EutQ is a bacterial protein of the ethanolamine utilization pathway. The site considered here combines strands, loops and a helical segment, offering a binder aromatic rings, charged side chains and exposed backbone.

Target sequence, possibly a single domain of the protein: MTGVTVTKPSYSAAEDRDFGPAKIEHRTAGTALSKLGTYFMVFQEDFYSDPWQLQYEESIFVIKGQLRIREGDKVTVGDPGDLVVLPKGVIVEYGGDIGTEVVLSITPVNWRDEI

The binder is a 124-residue nanobody with three recognition loops, CDR1 to CDR3. Residues are numbered sequentially along each chain, without an antibody numbering scheme.

Starting design: QVQLVESGGGLVQAGGSLRLSCAASRRILSTIVVAWFRQAPGKEREFVAKIVWNIDMATYGDSVKGRFTISRDKGKNTVYLQMDSLKPEDTAVYYCAAREPGYGKDHEEYYIYWGQGTQVTVSS

Folding the sequences together gives this model.
Amino acid sequence: MTGVTVTKPSYSAAEDRDFGPAKIEHRTAGTALSKLGTYFMVFQEDFYSDPWQLQYEESIFVIKGQLRIREGDKVTVGDPGDLVVLPKGVIVEYGGDIGTEVVLSITPVNWRDEI
Amino acid sequence: QVQLVESGGGLVQAGGSLRLSCAASRRILSTIVVAWFRQAPGKEREFVAKIVWNIDMATYGDSVKGRFTISRDKGKNTVYLQMDSLKPEDTAVYYCAAREPGYGKDHEEYYIYWGQGTQVTVSS
């Protein structure tokens, strides 16, 4: 696939997976993008993910609800319209109110190949 | 496929200590969570402790907090469970298990790889 394309939302069982309290969809999978990956997340439960050290840079735009990013004792809150930015190397836990929706992008999307 | 092998179980007096080992048959990916579960006779499998491999970050079940310590040795591809101040209620088969990171839940259903278990018996 080349040029400008559109990906449509799809909650097919083949592409959706759990990430901590949320379902996550890799919305740029199978596109021509080689560095940037964009994912949509919907929070379905009220708990924090495992602590995770980012192997990439990440930005998270909050569509609705409330996102909470925990770094040890510190919690950063994202409300609708906010952009939460996460540098490579930070250790965070992902949480949010049930029903929270976010769109996030990471680079490089192929980070698993580099670790 | 990762194969997990537990060792270090045995019989110990109450108040004593044991150290369990969980060796992986192949190099563990840097992005993995390793946990210990235990199952006493007639009971469901219970979460004991987990470690997020690449950041060496541990979480403990309430019943063992302060008495047990989970750790890892990257060079030996091994996770340890140091069990101190053992009580008869710690008697169980202890299982090593592994999963991908991110889930944040301590339920056995999220763990994909399992060892065959090692028996720990604590006598009074």

All structures and effects on binding described here are computed, and none is measured.

## Variant 1: K50Y

The starting design has no reliable placement on EutQ, so Lys50 in its CDR2 has no assignable partner. Replacing it with tyrosine is predicted to be neutral, and the placement stays uncertain.

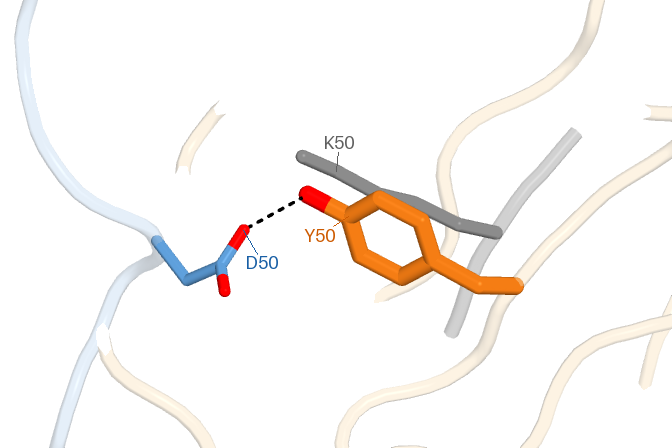
K50Y beside target Asp50, with the old side chain gray, the new one orange and target residues blue. Dashes in these pictures mark polar contacts in a single prediction; some don't hold up in repeat predictions, and the text doesn't count them.

## Variant 2: M57L + Y103T

Leucine replaces Met57 in CDR2 and threonine replaces Tyr103 in CDR3, both positions without defined contacts. The pair is predicted to be harmless, but no clear binding mode emerges and neither mutation is kept.

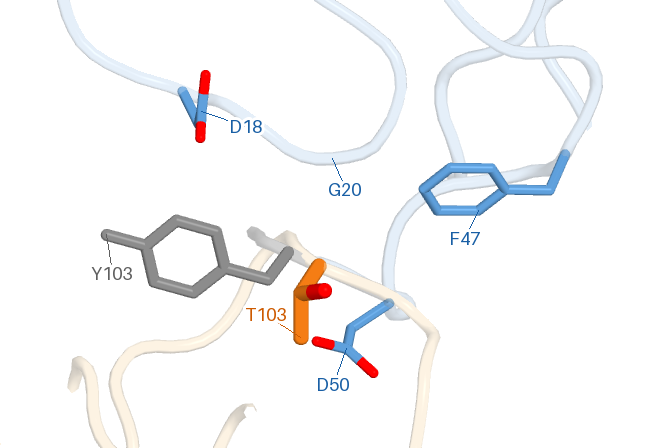
Y103T with target Asp18, Gly20, Phe47 and Asp50.

## Variant 3: T31S

Serine keeps the hydroxyl of CDR1 Thr31, whose partners are unknown, and drops its methyl group. Predicted binding is essentially unchanged, and the complex remains ill defined.

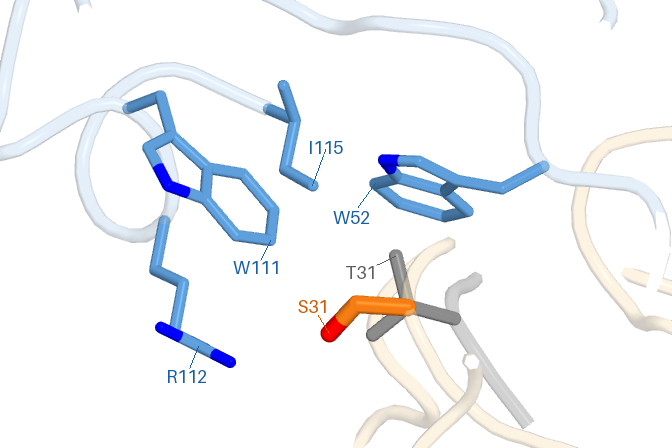
T31S with target Trp52, Trp111, Arg112 and Ile115.

## Variant 4: T31L + V52R

Binder Thr31 becomes a larger, nonpolar leucine, while Val52 in CDR2 becomes a long, positive arginine. This variant is predicted to bind worse than the start. With no trustworthy geometry before or after, the loss cannot be traced to either mutation.

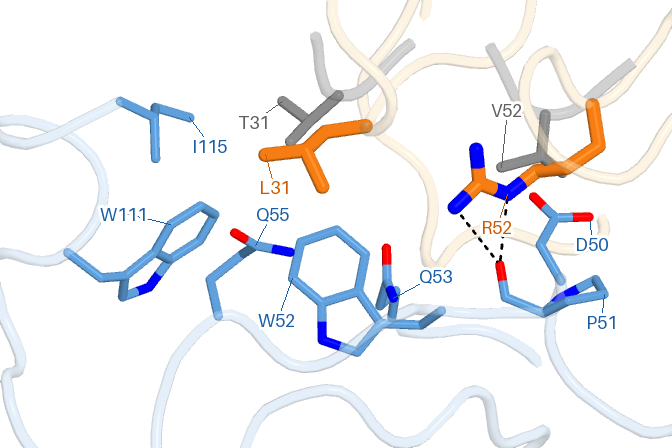
T31L + V52R with target residues including Asp50, Pro51, Trp52 and Trp111.

## Variant 5: V33Y + K105Y

Tyrosines replace Val33 in CDR1 and Lys105 in CDR3, neither of which has established contacts. The combination is predicted to be deleterious. Added bulk or lost positive charge could be responsible, but the model is too uncertain to say.

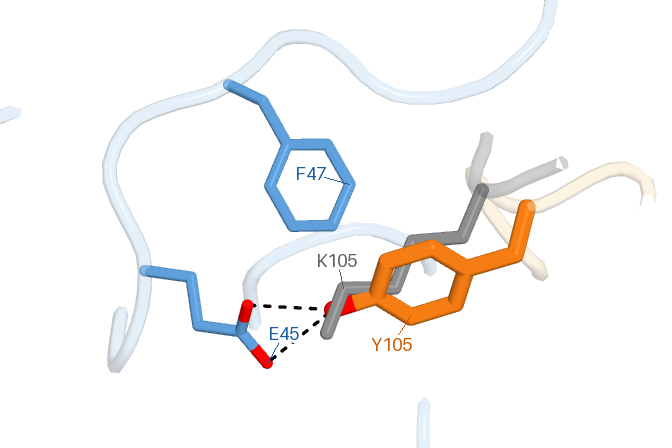
K105Y with target Glu45 and Phe47.

## Variant 6: T31D

Still in the starting design, aspartate puts a negative charge in place of Thr31. The predicted effect is neutral, and the nanobody again finds no settled position.

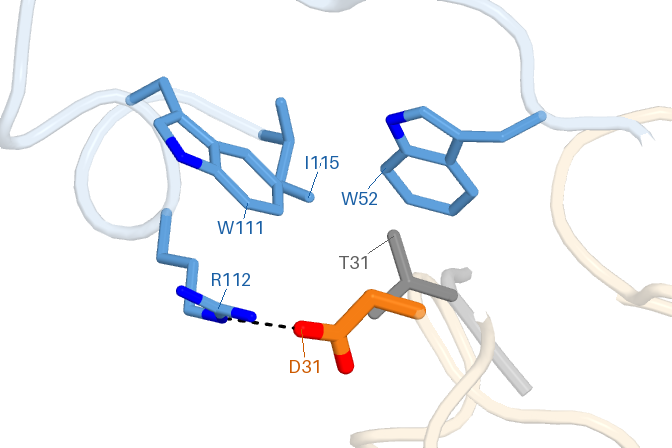
T31D with target Trp52, Trp111, Arg112 and Ile115.

## Variant 7: P101I

Pro101 in CDR3, also without a known partner, becomes isoleucine. The mutation is predicted to be beneficial, making this the best design so far.

A defined complex now appears, with Ile101 lying against target Asp50 and Trp52. A branched hydrocarbon suits the broad indole ring of tryptophan, and removing proline's backbone constraint may also let the loop fit the site.

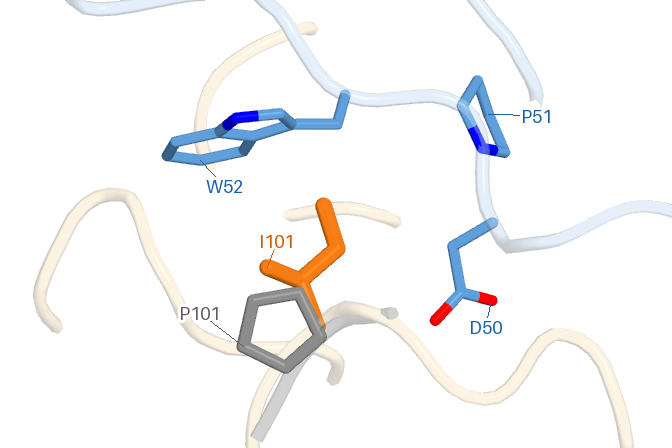
P101I with target Asp50, Pro51 and Trp52.

## Variant 8: S30N

With P101I carried forward, asparagine replaces CDR1 Ser30, which grazes target Trp52 and Ile115. The exchange is predicted to be neutral. Asn30 keeps only a faint contact with that tryptophan, suggesting a peripheral position that contributes little.

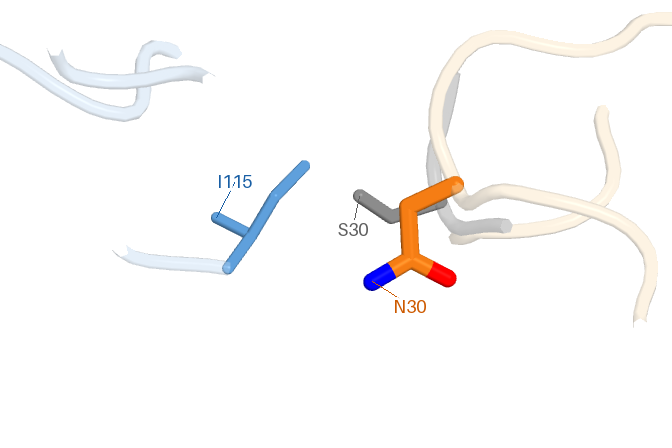
S30N with target Ile115.

## Variant 9: Y103R

Arginine replaces binder Tyr103, which rests against target Asp18 and hydrogen-bonds through its backbone to target Asp50. The variant is predicted to bind about as well as the best design so far and is not kept.

Arg103 only brushes Asp18, forming no salt bridge. Hydrogen bonds from binder Asn54 to target Gln53 and from binder Gly104 to target Asp50 disappear, and binder Asp106 approaches the like-charged Asp50. These changes look unfavorable, so the contacts do not explain the tolerance.

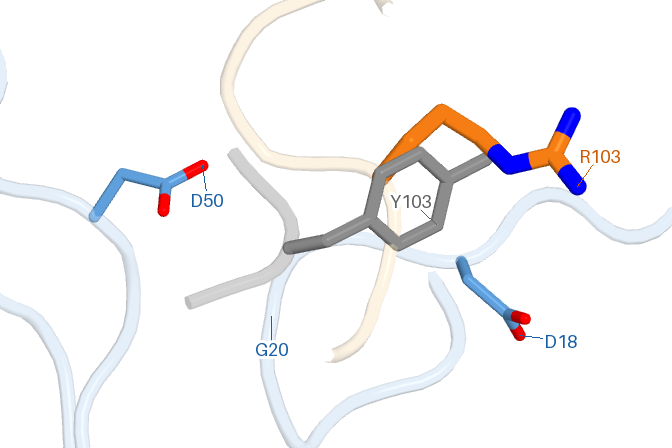
Y103R with target Asp18, Gly20 and Asp50.

## Variant 10: V52L

Binder Val52, which sits against target Pro51, is lengthened to leucine. This is predicted to be helpful, and V52L joins P101I in the best design so far.

Leu52 meets the same proline, while binder Ile55 loses its contact there. Leucine's longer reach may cover the nonpolar ring better, although it gains no new partner.

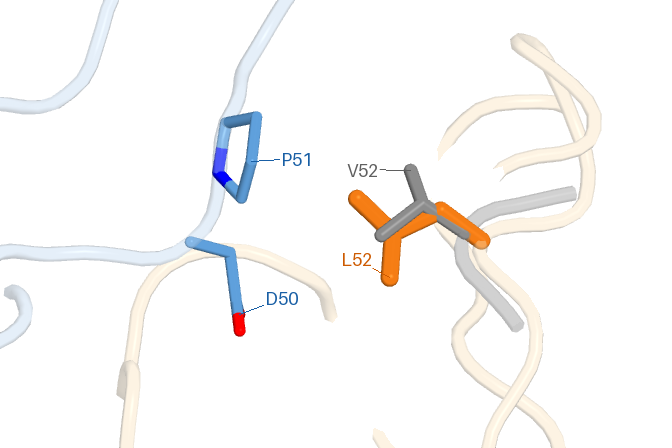
V52L with target Asp50 and Pro51.

## Variant 11: I28N

Ile28 in CDR1, which has no consistent contact with EutQ, becomes asparagine. The mutation is predicted to be neutral and is left behind.

Asn28 hydrogen-bonds to the backbone of target Ile115, and binder Tyr103 settles against target Gly20 and Phe47. Meanwhile, binder Asn54, Gly102 and Gly104 lose hydrogen bonds to target Gln53, Gly20 and Asp50, respectively. The gains and losses plausibly cancel.

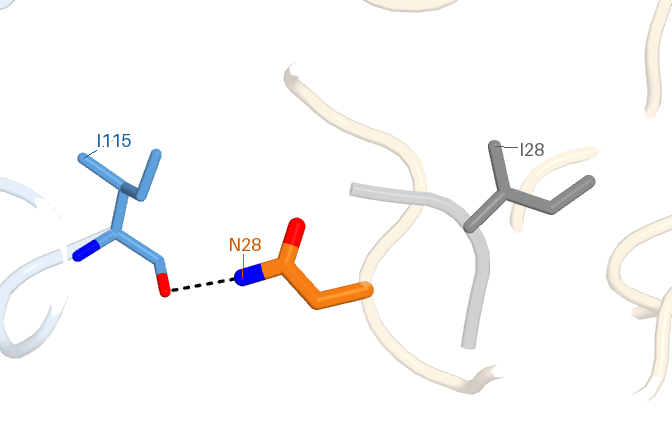
I28N with target Ile115, the old binder superimposed on the new pose.

## Variant 12: Y103T + G104N

Threonine and asparagine replace CDR3 Tyr103 and Gly104, whose backbones both hydrogen-bond to target Asp50. The variant is predicted to bind far better and becomes the best design so far.

Thr103 only skims target Gly20, Phe47 and Asp50, whereas Asn104 lies against Phe47 and hydrogen-bonds to the backbone of target Tyr48. Binder Gly102 gives up its backbone bond to Gly20. The smaller residue at 103 may leave room for the new amide to anchor the loop, but neither mutation is tested alone. Y103T also appears in the neutral variant 2, so any benefit from it probably depends on context.

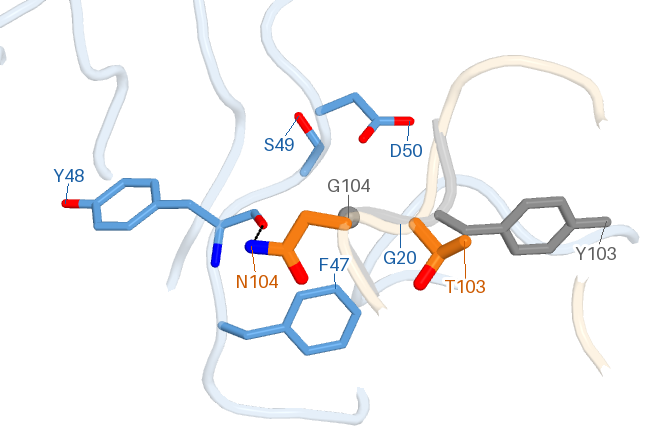
Y103T + G104N with target Gly20, Phe47, Tyr48, Ser49 and Asp50.

## Variant 13: I55H

Histidine replaces CDR2 Ile55, which nestles against target Gln53 and Ile91. The predicted effect is harmful.

His55 keeps the Ile91 contact, touches target Pro51 and hydrogen-bonds to its backbone, but no longer leans on Gln53. An aliphatic side chain probably fits these strand residues better, and the new bond may not repay the cost of stripping water from a polar ring.

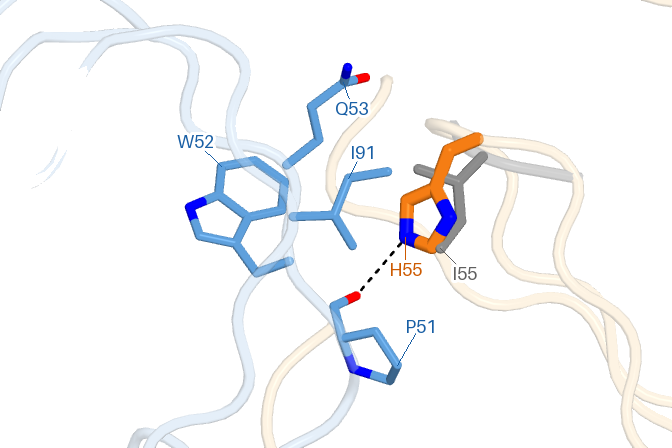
I55H with target Pro51, Trp52, Gln53 and Ile91.

## Variant 14: L29I

Leu29 in CDR1, in glancing contact with target Ile115, becomes its isomer isoleucine. The swap is predicted to be harmless, with no gain to carry forward. The contact stays just as light, so branching probably matters little here.

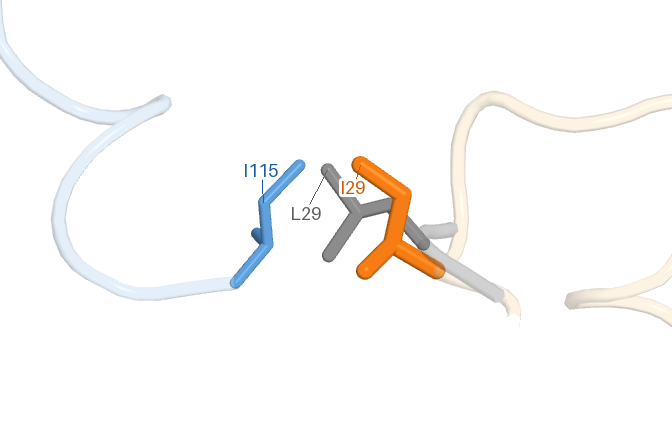
L29I with target Ile115.

## Variant 15: G102N + N104P

Asparagine replaces binder Gly102, whose backbone hydrogen-bonds to both the backbone and the side chain of target Asp50. Proline replaces binder Asn104, the partner of target Phe47 and Tyr48. Together they are predicted to be strongly deleterious.

Asn102 still bonds to Asp50, and adds contact with target Phe19 and a backbone bond to target Gly20. Binder Ile55 also regains target Pro51. However, Pro104 meets target Asp18 in place of Phe47 and Tyr48, and binder Lys105 loses both its salt bridge to target Glu45 and its contact with Phe47. Proline cannot donate a hydrogen bond and restricts the backbone, so it may dislodge this stretch, though losing glycine's flexibility could also contribute.

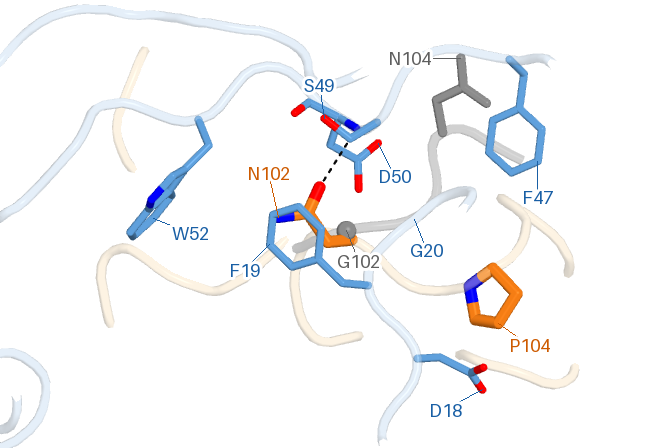
G102N + N104P with target residues including Asp18, Phe19, Gly20, Phe47 and Asp50.

## Variant 16: M57W + T103Y

Binder Met57, which rests on target Pro51, becomes tryptophan. Binder Thr103, in light contact with target Gly20, Phe47 and Asp50, reverts to tyrosine. The variant is predicted to bind worse.

Trp57 stays on Pro51, joined by binder Ile55. Tyr103 presses against target Gly20, Glu45 and Phe47 and hydrogen-bonds to Glu45, while binder Asn104 loses its contact with Phe47. The tyrosine may compete with its neighbor for that ring, but the bulk of Trp57 could equally be at fault.

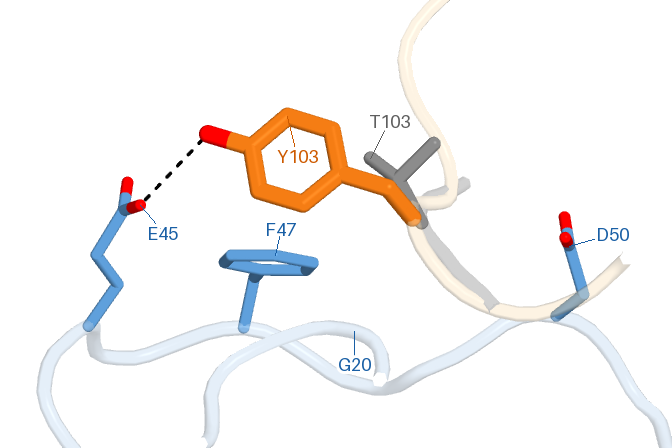
T103Y with target Gly20, Glu45, Phe47 and Asp50.

## What EutQ asks of a binder

The best design overall is variant 12, carrying V52L + P101I + Y103T + G104N. It is predicted to bind far better than the start, and its interface is modelled with moderate confidence.

Final sequence: QVQLVESGGGLVQAGGSLRLSCAASRRILSTIVVAWFRQAPGKEREFVAKILWNIDMATYGDSVKGRFTISRDKGKNTVYLQMDSLKPEDTAVYYCAAREIGTNKDHEEYYIYWGQGTQVTVSS

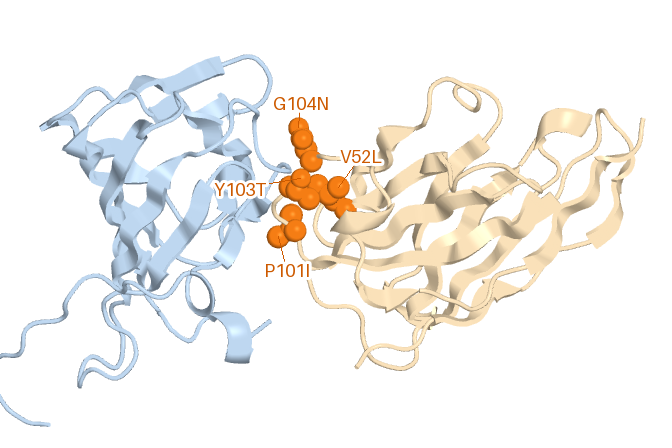
The final complex, with EutQ pale blue, the nanobody pale orange and the side chains that differ from the start as orange spheres.

The predictions favor a binder whose CDR3 follows the target from Phe47 to Trp52. That means a branched nonpolar residue at binder position 101 against target Trp52, glycine at 102 bonding through its backbone to target Asp50, and a small residue at 103 paired with an amide at 104 that reaches target Phe47 and Tyr48. Complementary charges surround this core in the model: binder Lys50 and Arg99 pair with target Asp50, binder Glu100 with target Arg112, and binder Lys105 with target Glu45.

In CDR2, the predictions favor nonpolar, nonaromatic side chains, with Leu52 and Met57 over target Pro51 and Ile55 against target Gln53 and Ile91, beside a hydrogen bond from binder Asn54 to Gln53. In CDR1, Thr31 meets target Trp52 and Trp111 and Arg27 bonds to the backbone of target Ile115, while the mutations tried at positions 28 to 30 make little difference.

The predictions argue against histidine at binder position 55 and against changes that pull binder Asn104 or Lys105 away from target Phe47, even when those changes create new hydrogen bonds elsewhere.